# A nanobody against SdhE, replacement by replacement

The target is the FAD assembly factor SdhE from Flavihumibacter solisilvae. Its site is a mostly helical surface, with hydrophobic side chains set among charged ones.

Target sequence: MDSNKQKIKDIMGYCTISPRMVTILERFFLKIARDEEIKELDDWMHECLEHDQLFDLMIDENRDGSLSAIIPMLRKIANRQAGTESRAKKIMRLLFGENS

Starting nanobody: QVQLVESGGGPVEAGGSLRLSCAASGRISSGYQLAWFRQAPGKEREFLSVLRRYDGRTSIADSVKGRFTMSRDPAKITVYLQMNGLKPEDTAVYYCAAARRLRYPPALEPEEYDDWGQGTQVTVSS

Backbone model:
């Protein structure tokens, strides 16, 4: 049982993350993030405490060599969250009908 | 929500050395920068050095470069200020401060720091 993996899952029950931000996090830990991407990450961390906590846990996982399991998990969560938003927008369009 | 406690101040002769410590606790994450400031009587708080927690990168003010060095305990969230070649003009209250920031260059203004320690007095006799 990886307790940090479970902590990350718990945090993600209270916040969202975009697929783009997962990519930025991956690039950041690979040390290839651009200055603009680091600015986006910094802004994201200031949005709420849960984002700060997630970043701190990822630092721990990276130090322990375990980040390779965390990034795919975050991407799956992000894709699911984005899909849910997209489905809601599609349903609204169907229910309220655009004359097209 | 971050608690900071400075220690290690006191009297010291000119030319001497001191090492200040700042123990951080509370909700301090790797996204924080920890900084040392000082305030001499009748003067504004002066930036001395800053350490980015996430990777340990430091920056130090030109006025103390070569004499002061900032470092951290890798196993703890404690940061240090090693002060060598102390002069009477280094007499001040030394403060530890924390700001939540990843970007470089670091925050240099006191107003950008949300959490402050109580300060520790350094007195350099001539």
């Amino acid at each position: 049982m990886d307790s940090n993996k479970q902590k990350i899952k718990d945090i993600m029950g209270y916040c969202t993350i975009s697929p783009r931000m997962v990519t930025i996090l991956e690039r950041f830990f690979l040390k290839i993030a651009r200055d603009e991407e680091i600015k986006e990450l910094d802004d994201w961390m200031h949005e709420c405490l849960e984002h700060d906590q997630l970043f701190d846990l990822m630092i721990d996982e990276n130090r322990d060599g375990s980040l390779s399991a965390i990034i795919p998990m975050l991407r799956k969560i992000a894709n699911r969250q984005a899909g849910t938003e997209s489905r809601a927008k599609k349903i609204m369009r169907l229910l309220f009908g655009e004359n097209s | 929500q971050v608690q900071l406690v400075e220690s290690g101040g006191g009297p010291v002769e000119a030319g001497g050395s001191l090492r200040l410590s700042c123990a951080a606790s509370g909700r301090i994450s790797s996204g924080y920068q920890l900084a040392w400031f000082r305030q001499a009587p009748g003067k504004e708080r002066e930036f001395l050095s800053v350490l980015r927690r996430y990777d340990g990168r430091t920056s130090i003010a030109d006025s103390v470069k070569g004499r002061f060095t900032m470092s951290r305990d890798p196993a703890k969230i404690t940061v240090y200020l090693q002060m060598n070649g102390l002069k009477p003009e280094d007499t001040a209250v030394y403060y530890c401060a924390a700001a939540r920031r990843l970007r470089y260059p670091p925050a240099l203004e006191p107003e950008e720091y949300d959490d402050w320690g109580q300060g520790t007095q350094v007195t350099v006799s001539s």

Every structure and binding effect described here is computed rather than measured. Residues are numbered sequentially along each chain, not by an antibody scheme, and CDR1 to CDR3 are the nanobody's binding loops. Each round is compared with the current lead, initially the starting nanobody.

## The surface around target Met45 and Phe55

Binder Tyr54, in CDR2, rests against target Phe28, Phe55 and Ile59. What does p.Tyr54Lys do? It is predicted to impair binding and is dropped. The variant cannot be placed reliably, but a charged amine probably suits these hydrophobic neighbours poorly.

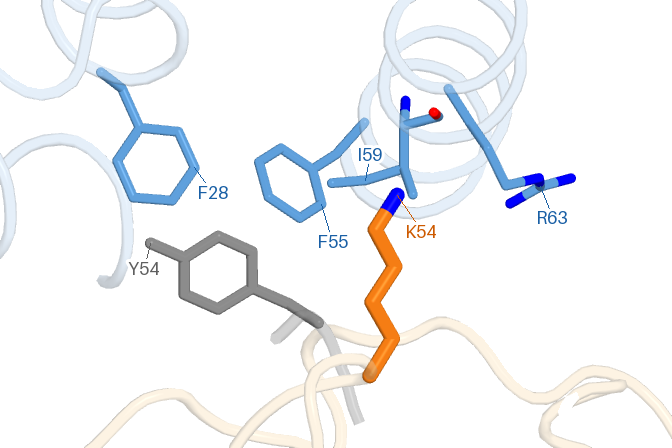
The p.Tyr54Lys variant is laid onto the earlier pose, with the old side chain gray, the new one orange, and target Phe28, Phe55, Ile59 and Arg63 blue. These views use one predicted model apiece and draw its polar contacts as dashes; only those that persist from model to model count as bonds in the text.

In CDR3, binder Arg100 forms a salt bridge with target Asp52 and hydrogen bonds with Met45 and His46. Binder Leu102 nestles against target Leu41, Asp42, Met45 and Phe55. How does p.Arg100Gly + p.Leu102Ala fare? The pair is predicted to be damaging and is discarded. No dependable pose emerges. Removing so much contact surface is a likely cause, though neither replacement is isolated.

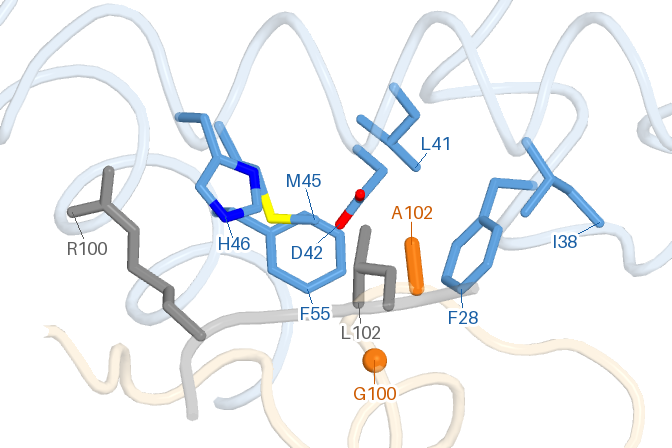
The replacements p.Arg100Gly + p.Leu102Ala appear with target Leu41, Asp42, Met45, His46 and Phe55.

What follows from p.Gly31Asp, at a CDR1 glycine that grazes target Met45 and Phe55? Binding is predicted to be impaired, so glycine stays. The pose is uncertain; a carboxylate may be crowded here, or repelled by target Asp52.

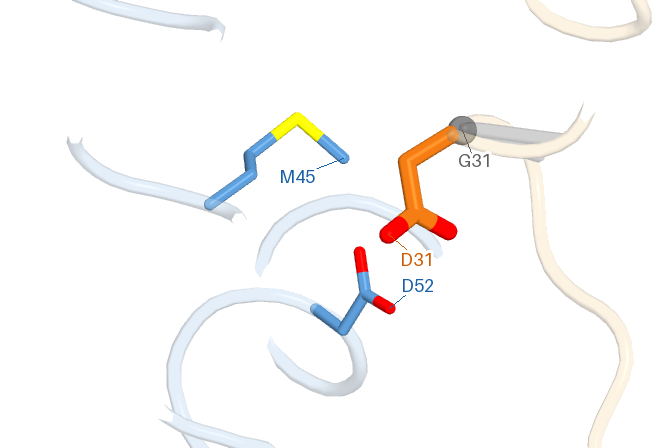
The p.Gly31Asp variant is laid onto the earlier pose beside target Met45 and Asp52.

Binder Arg53, in CDR2, has no lasting target contact, and Arg103, in CDR3, only brushes target Asp42. What is the effect of p.Arg53Lys + p.Arg103Glu? It is predicted to be tolerated without a gain, and the current lead is unchanged. Lys53 also finds no partner, Glu103 skims target Ile38 and Lys39, and binder Arg100 stops packing against target Asp52. Both edited positions seem peripheral in this pose.

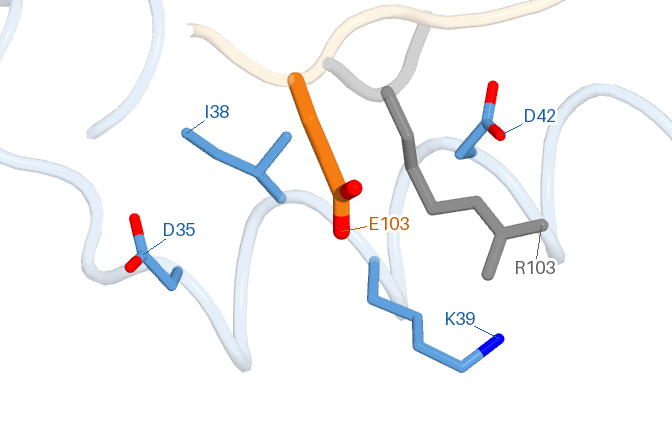
The replacement p.Arg103Glu is shown with target Asp35, Ile38, Lys39 and Asp42.

What of p.Ser29Thr + p.Leu102Lys, which changes a CDR1 serine lightly touching target Asp52 and Asp56, and the leucine lying against target Leu41, Met45 and Phe55? This round is predicted to impair binding and is set aside. No trustworthy pose results. Burying lysine's charge is a plausible cost, although the threonine may contribute.

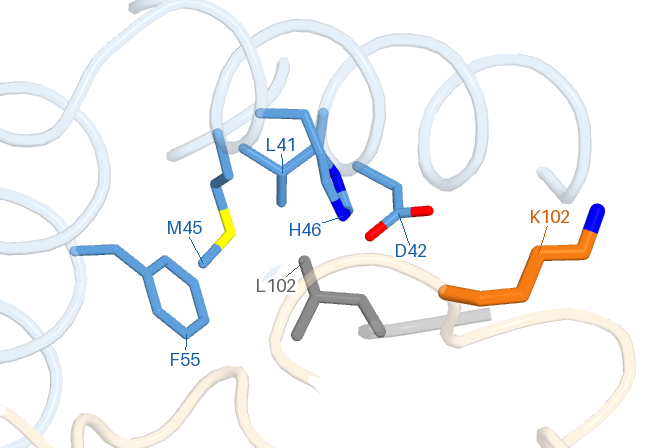
The variant with p.Leu102Lys is laid onto the earlier pose among target Leu41, Asp42, Met45, His46 and Phe55.

Binder Ser29 still skirts target Asp52 and Asp56, while binder Arg100 and Leu102 engage the surface around target Met45. How does p.Ser29Gly + p.Arg100Pro + p.Leu102Phe compare? It is predicted to be damaging, so the starting design remains the current lead. Without a reliable pose, contacts cannot say why. Altered loop flexibility and phenylalanine's bulk are both candidates.

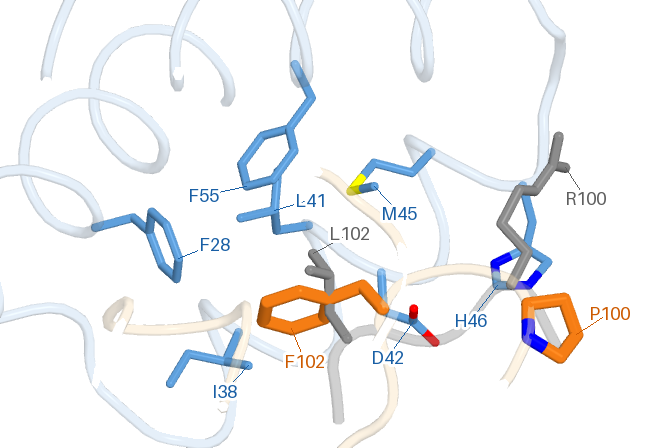
The replacements p.Arg100Pro + p.Leu102Phe are drawn with target Phe28, Ile38, Met45, His46 and Phe55.

Binder Tyr54 covers target Phe28, Phe55 and Ile59, and binder Arg100 holds target Met45, His46 and Asp52. What comes of p.Tyr54Ser + p.Arg100Ser? The pair is predicted to improve binding and becomes the current lead. Ser54 only grazes target Phe28 and Ile59, as Ser100 does target Asp42 and His46. The pose shifts, however: binder Ser30 leaves target Ile59, gains hydrogen bonds to target Asp52 and settles against target Asp56. Smaller side chains may let the nanobody seat differently, though neither replacement can be credited alone.

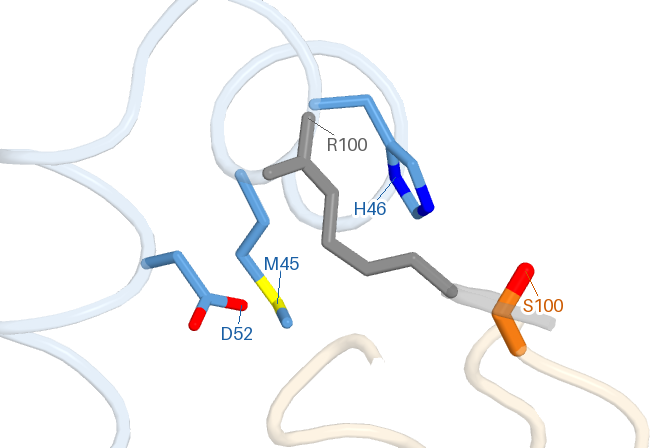
The replacement p.Arg100Ser is shown beside target Met45, His46 and Asp52.

## The charged rim, from target Asp42 to Arg63

In the shifted pose, binder Ser30 (CDR1) hydrogen-bonds to target Asp52, and binder Arg101 (CDR3) forms salt bridges with target Asp42 and Asp43. What does p.Ser30Lys + p.Arg101Gln bring? It is predicted to impair binding severely and is rejected. No convincing pose remains. Lysine probably cannot reproduce serine's compact hydrogen bonding, and neutral glutamine cannot form salt bridges; either loss could dominate.

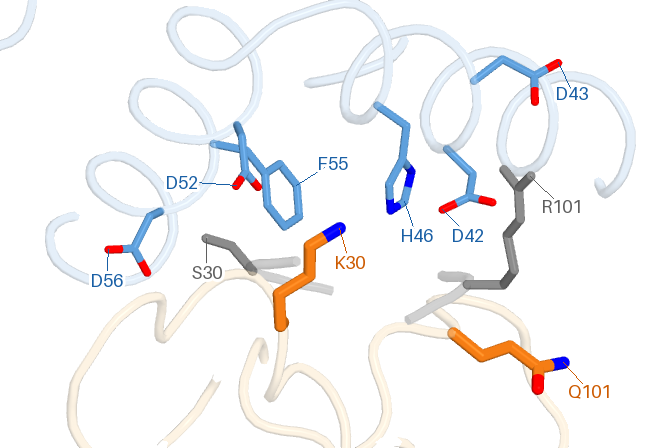
The replacements p.Ser30Lys + p.Arg101Gln appear with target Asp42, Asp43, Asp52 and Asp56.

Within CDR1, Arg27 lacks a steady partner and Ser29 just reaches target His46 and Asp52. How does the design respond to p.Arg27Asp + p.Ser29Arg? The combination is predicted to be highly damaging, and the current lead stands. The variant's placement is unresolved. Arginine might crowd the neighbouring Ser30 contact, or the aspartate might be unwelcome near an acidic surface.

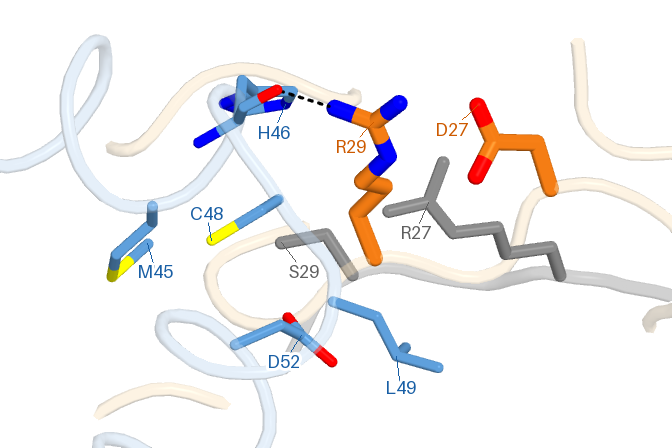
The replacements p.Arg27Asp + p.Ser29Arg are drawn with target Met45, His46, Cys48, Leu49 and Asp52.

Binder Arg53 now forms salt bridges with target Asp56 and Asp60 and lies along Ile59, near the like-charged target Arg63. Binder Arg103 brushes target Ile38. What does p.Arg53Lys + p.Arg103Glu do in this setting? This time it is predicted to impair binding greatly, and both arginines stay. No reliable pose is found. Lysine may fail to span the carboxylates as arginine's broad guanidinium group does, and the glutamate could add repulsion. A replacement's cost evidently depends on its context.

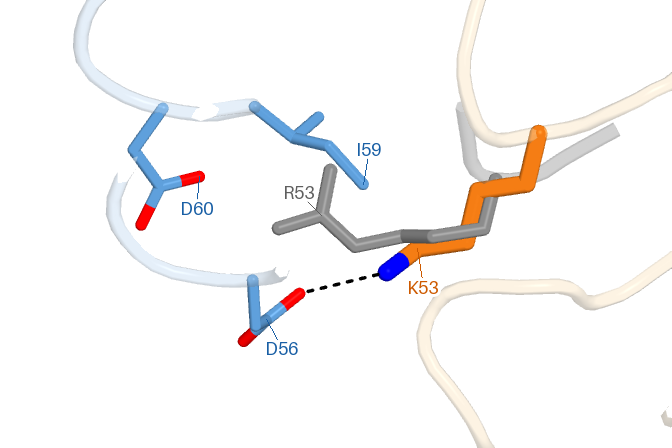
The replacement p.Arg53Lys is shown with target Asp56, Ile59 and Asp60.

What happens with p.Gly56Asp, at a CDR2 position that makes no consistent target contact? The replacement is predicted to be advantageous and is carried forward. The new binder Asp56 forms a salt bridge with target Arg63, and binder Ser54 gains packing against target Phe55. These gains apparently outweigh the nearby negative charge of target Asp60.

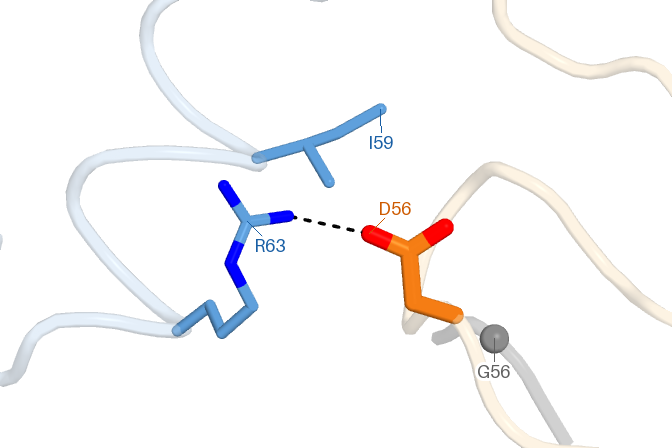
The replacement p.Gly56Asp appears beside target Ile59 and Arg63.

## The outskirts of CDR2 and CDR3

Binder Arg52, in CDR2, sits near the similarly charged target Lys31, while Pro105 and Leu108, in CDR3, have no regular contact with the target. Where does p.Arg52Gln + p.Pro105Glu + p.Leu108Val leave the design? Binding is predicted to improve, and all three enter the current lead. None of the new residues engages the target steadily. Relief of repulsion from Lys31 is a reasonable guess, but the effects cannot be separated.

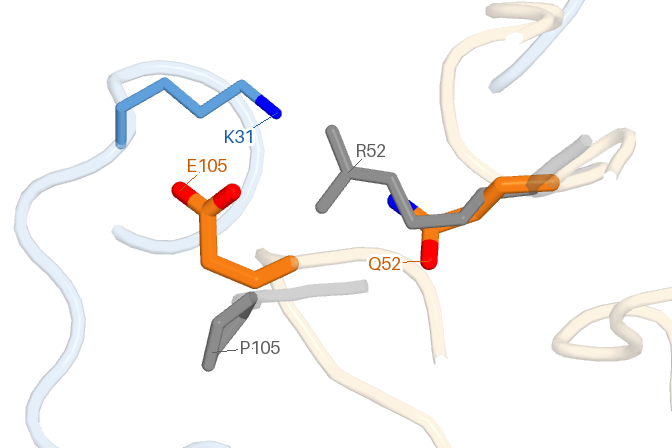
The replacements p.Arg52Gln + p.Pro105Glu are shown with target Lys31.

Neither Arg57 in CDR2 nor Ala107 in CDR3 keeps contact with the target. What is expected of p.Arg57Ser + p.Ala107Pro? This pair is predicted to be advantageous and is kept. The new residues also lack steady partners, so contacts do not explain the result. Proline might stiffen CDR3 in a useful shape.

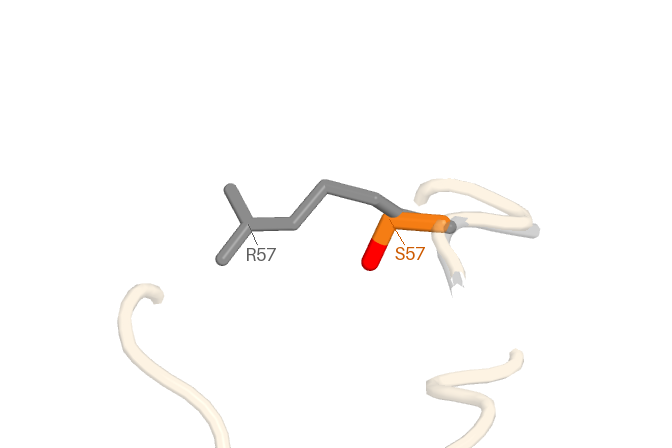
The replacement p.Arg57Ser is shown, with no target residue close enough to be drawn.

## The hydrophobic patch around target Phe28

Binder Leu102 now fits among target Phe28, Ile38, Leu41, Asp42 and Phe55, with its backbone hydrogen-bonded to Asp42. What does p.Leu102Pro do? It is predicted to be severely damaging, so leucine stays. Proline reaches target Met45 but loses Ile38, Phe55 and the hydrogen bond, having no backbone NH to donate. Binder Arg101 trades its salt bridge with target Asp42 for simple packing. These losses probably outweigh a new hydrogen bond from binder Ser29 to target Asp52.

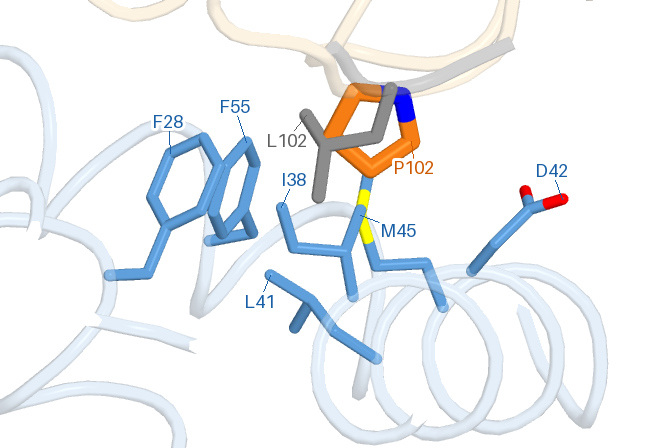
The replacement p.Leu102Pro is drawn among target Phe28, Ile38, Leu41, Asp42, Met45 and Phe55.

Starting from the same leucine and its contacts, how does p.Leu102Phe fare alone? It is predicted to impair binding sharply and is not adopted. Phenylalanine retains leucine's partners and adds target Met45. Elsewhere, binder Ser54 loses its packing against target Phe55, and binder Tyr104 loses a hydrogen bond to the backbone of target Phe28 while gaining contact with Ala33. The larger ring may displace its neighbours, suggesting that fit matters more than hydrophobic bulk.

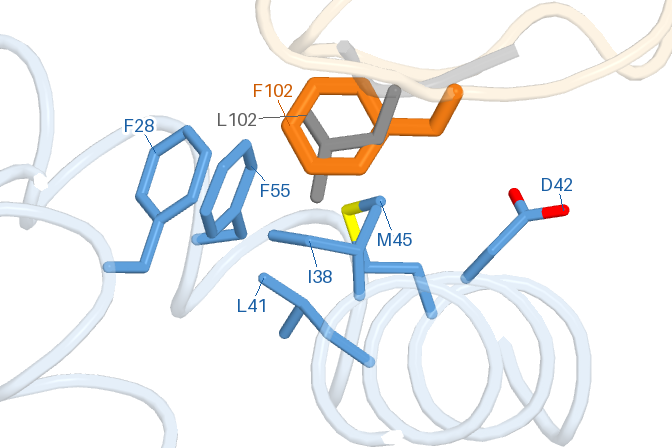
The replacement p.Leu102Phe appears with target Phe28, Ile38, Leu41, Asp42, Met45 and Phe55.

Binder Ser54 lies against target Phe28 and Phe55. What results from p.Ser54Tyr, which restores the original residue? It is predicted to be tolerated, with no clear change, and serine is retained. Tyrosine meets the same phenylalanines, and binder Arg101 adds packing against target Asp42. Size seems to matter little here. That hints that p.Arg100Ser drove the earlier paired gain, although the design has since changed.

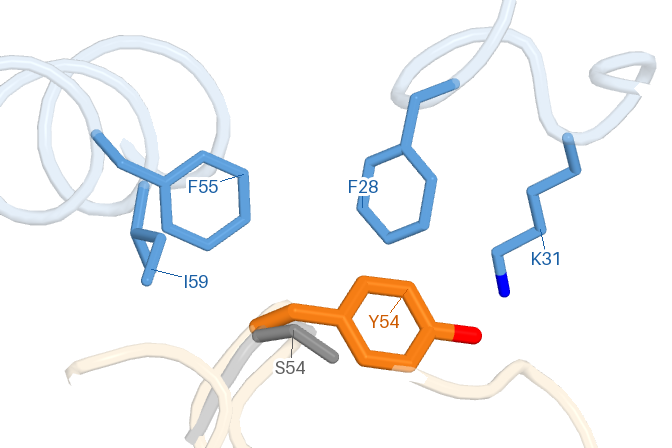
The replacement p.Ser54Tyr is shown with target Phe28, Lys31, Phe55 and Ile59.

## The whole interface

The best design carries p.Arg52Gln + p.Tyr54Ser + p.Gly56Asp + p.Arg57Ser + p.Arg100Ser + p.Pro105Glu + p.Ala107Pro + p.Leu108Val. It is predicted to bind far better than the starting nanobody, through a confidently modelled interface.

Final sequence: QVQLVESGGGPVEAGGSLRLSCAASGRISSGYQLAWFRQAPGKEREFLSVLQRSDDSTSIADSVKGRFTMSRDPAKITVYLQMNGLKPEDTAVYYCAAASRLRYEPPVEPEEYDDWGQGTQVTVSS

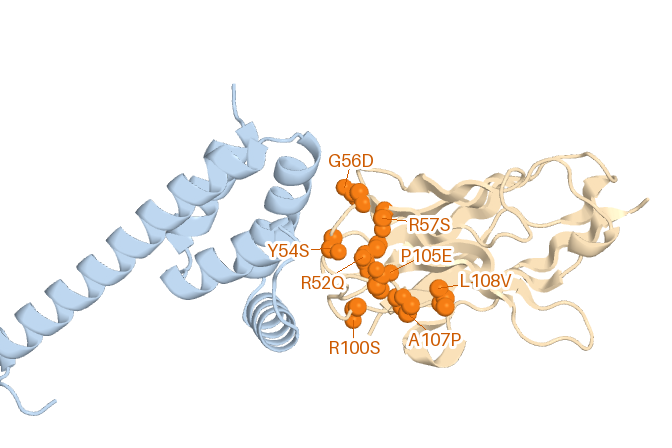
The final complex shows the target in pale blue and the binder in pale orange, with side chains that differ from the start as orange spheres.

At the target's hydrophobic patch, the predictions favor leucine at binder position 102, with its backbone free to hydrogen-bond to target Asp42. Nearby, binder Tyr104 rests on target Phe28, Lys31 and Ile38 and hydrogen-bonds to the backbones of Phe28 and Ala33, though it is never varied. Binder position 54 accepts uncharged serine or tyrosine.

Around the rim, they favor a small hydrogen-bonding serine at binder position 30 for target Asp52, together with complementary charges. Binder Arg53 pairs with target Asp56 and Asp60, binder Arg101 with target Asp42, binder Asp55 with target Lys31, and binder Asp56 with target Arg63. Of these, only binder Asp56 is tested alone. A small residue at binder position 100 and a neutral one at 52 also accompany predicted gains.

The predictions argue against proline or phenylalanine at binder position 102, lysine at 54 and aspartate at 31. On the less direct evidence of combined replacements, they also discourage shrinking or charging Leu102, and disturbing the binder's Arg27, Ser29, Ser30, Arg53, Arg101 or Arg103 in the final pose.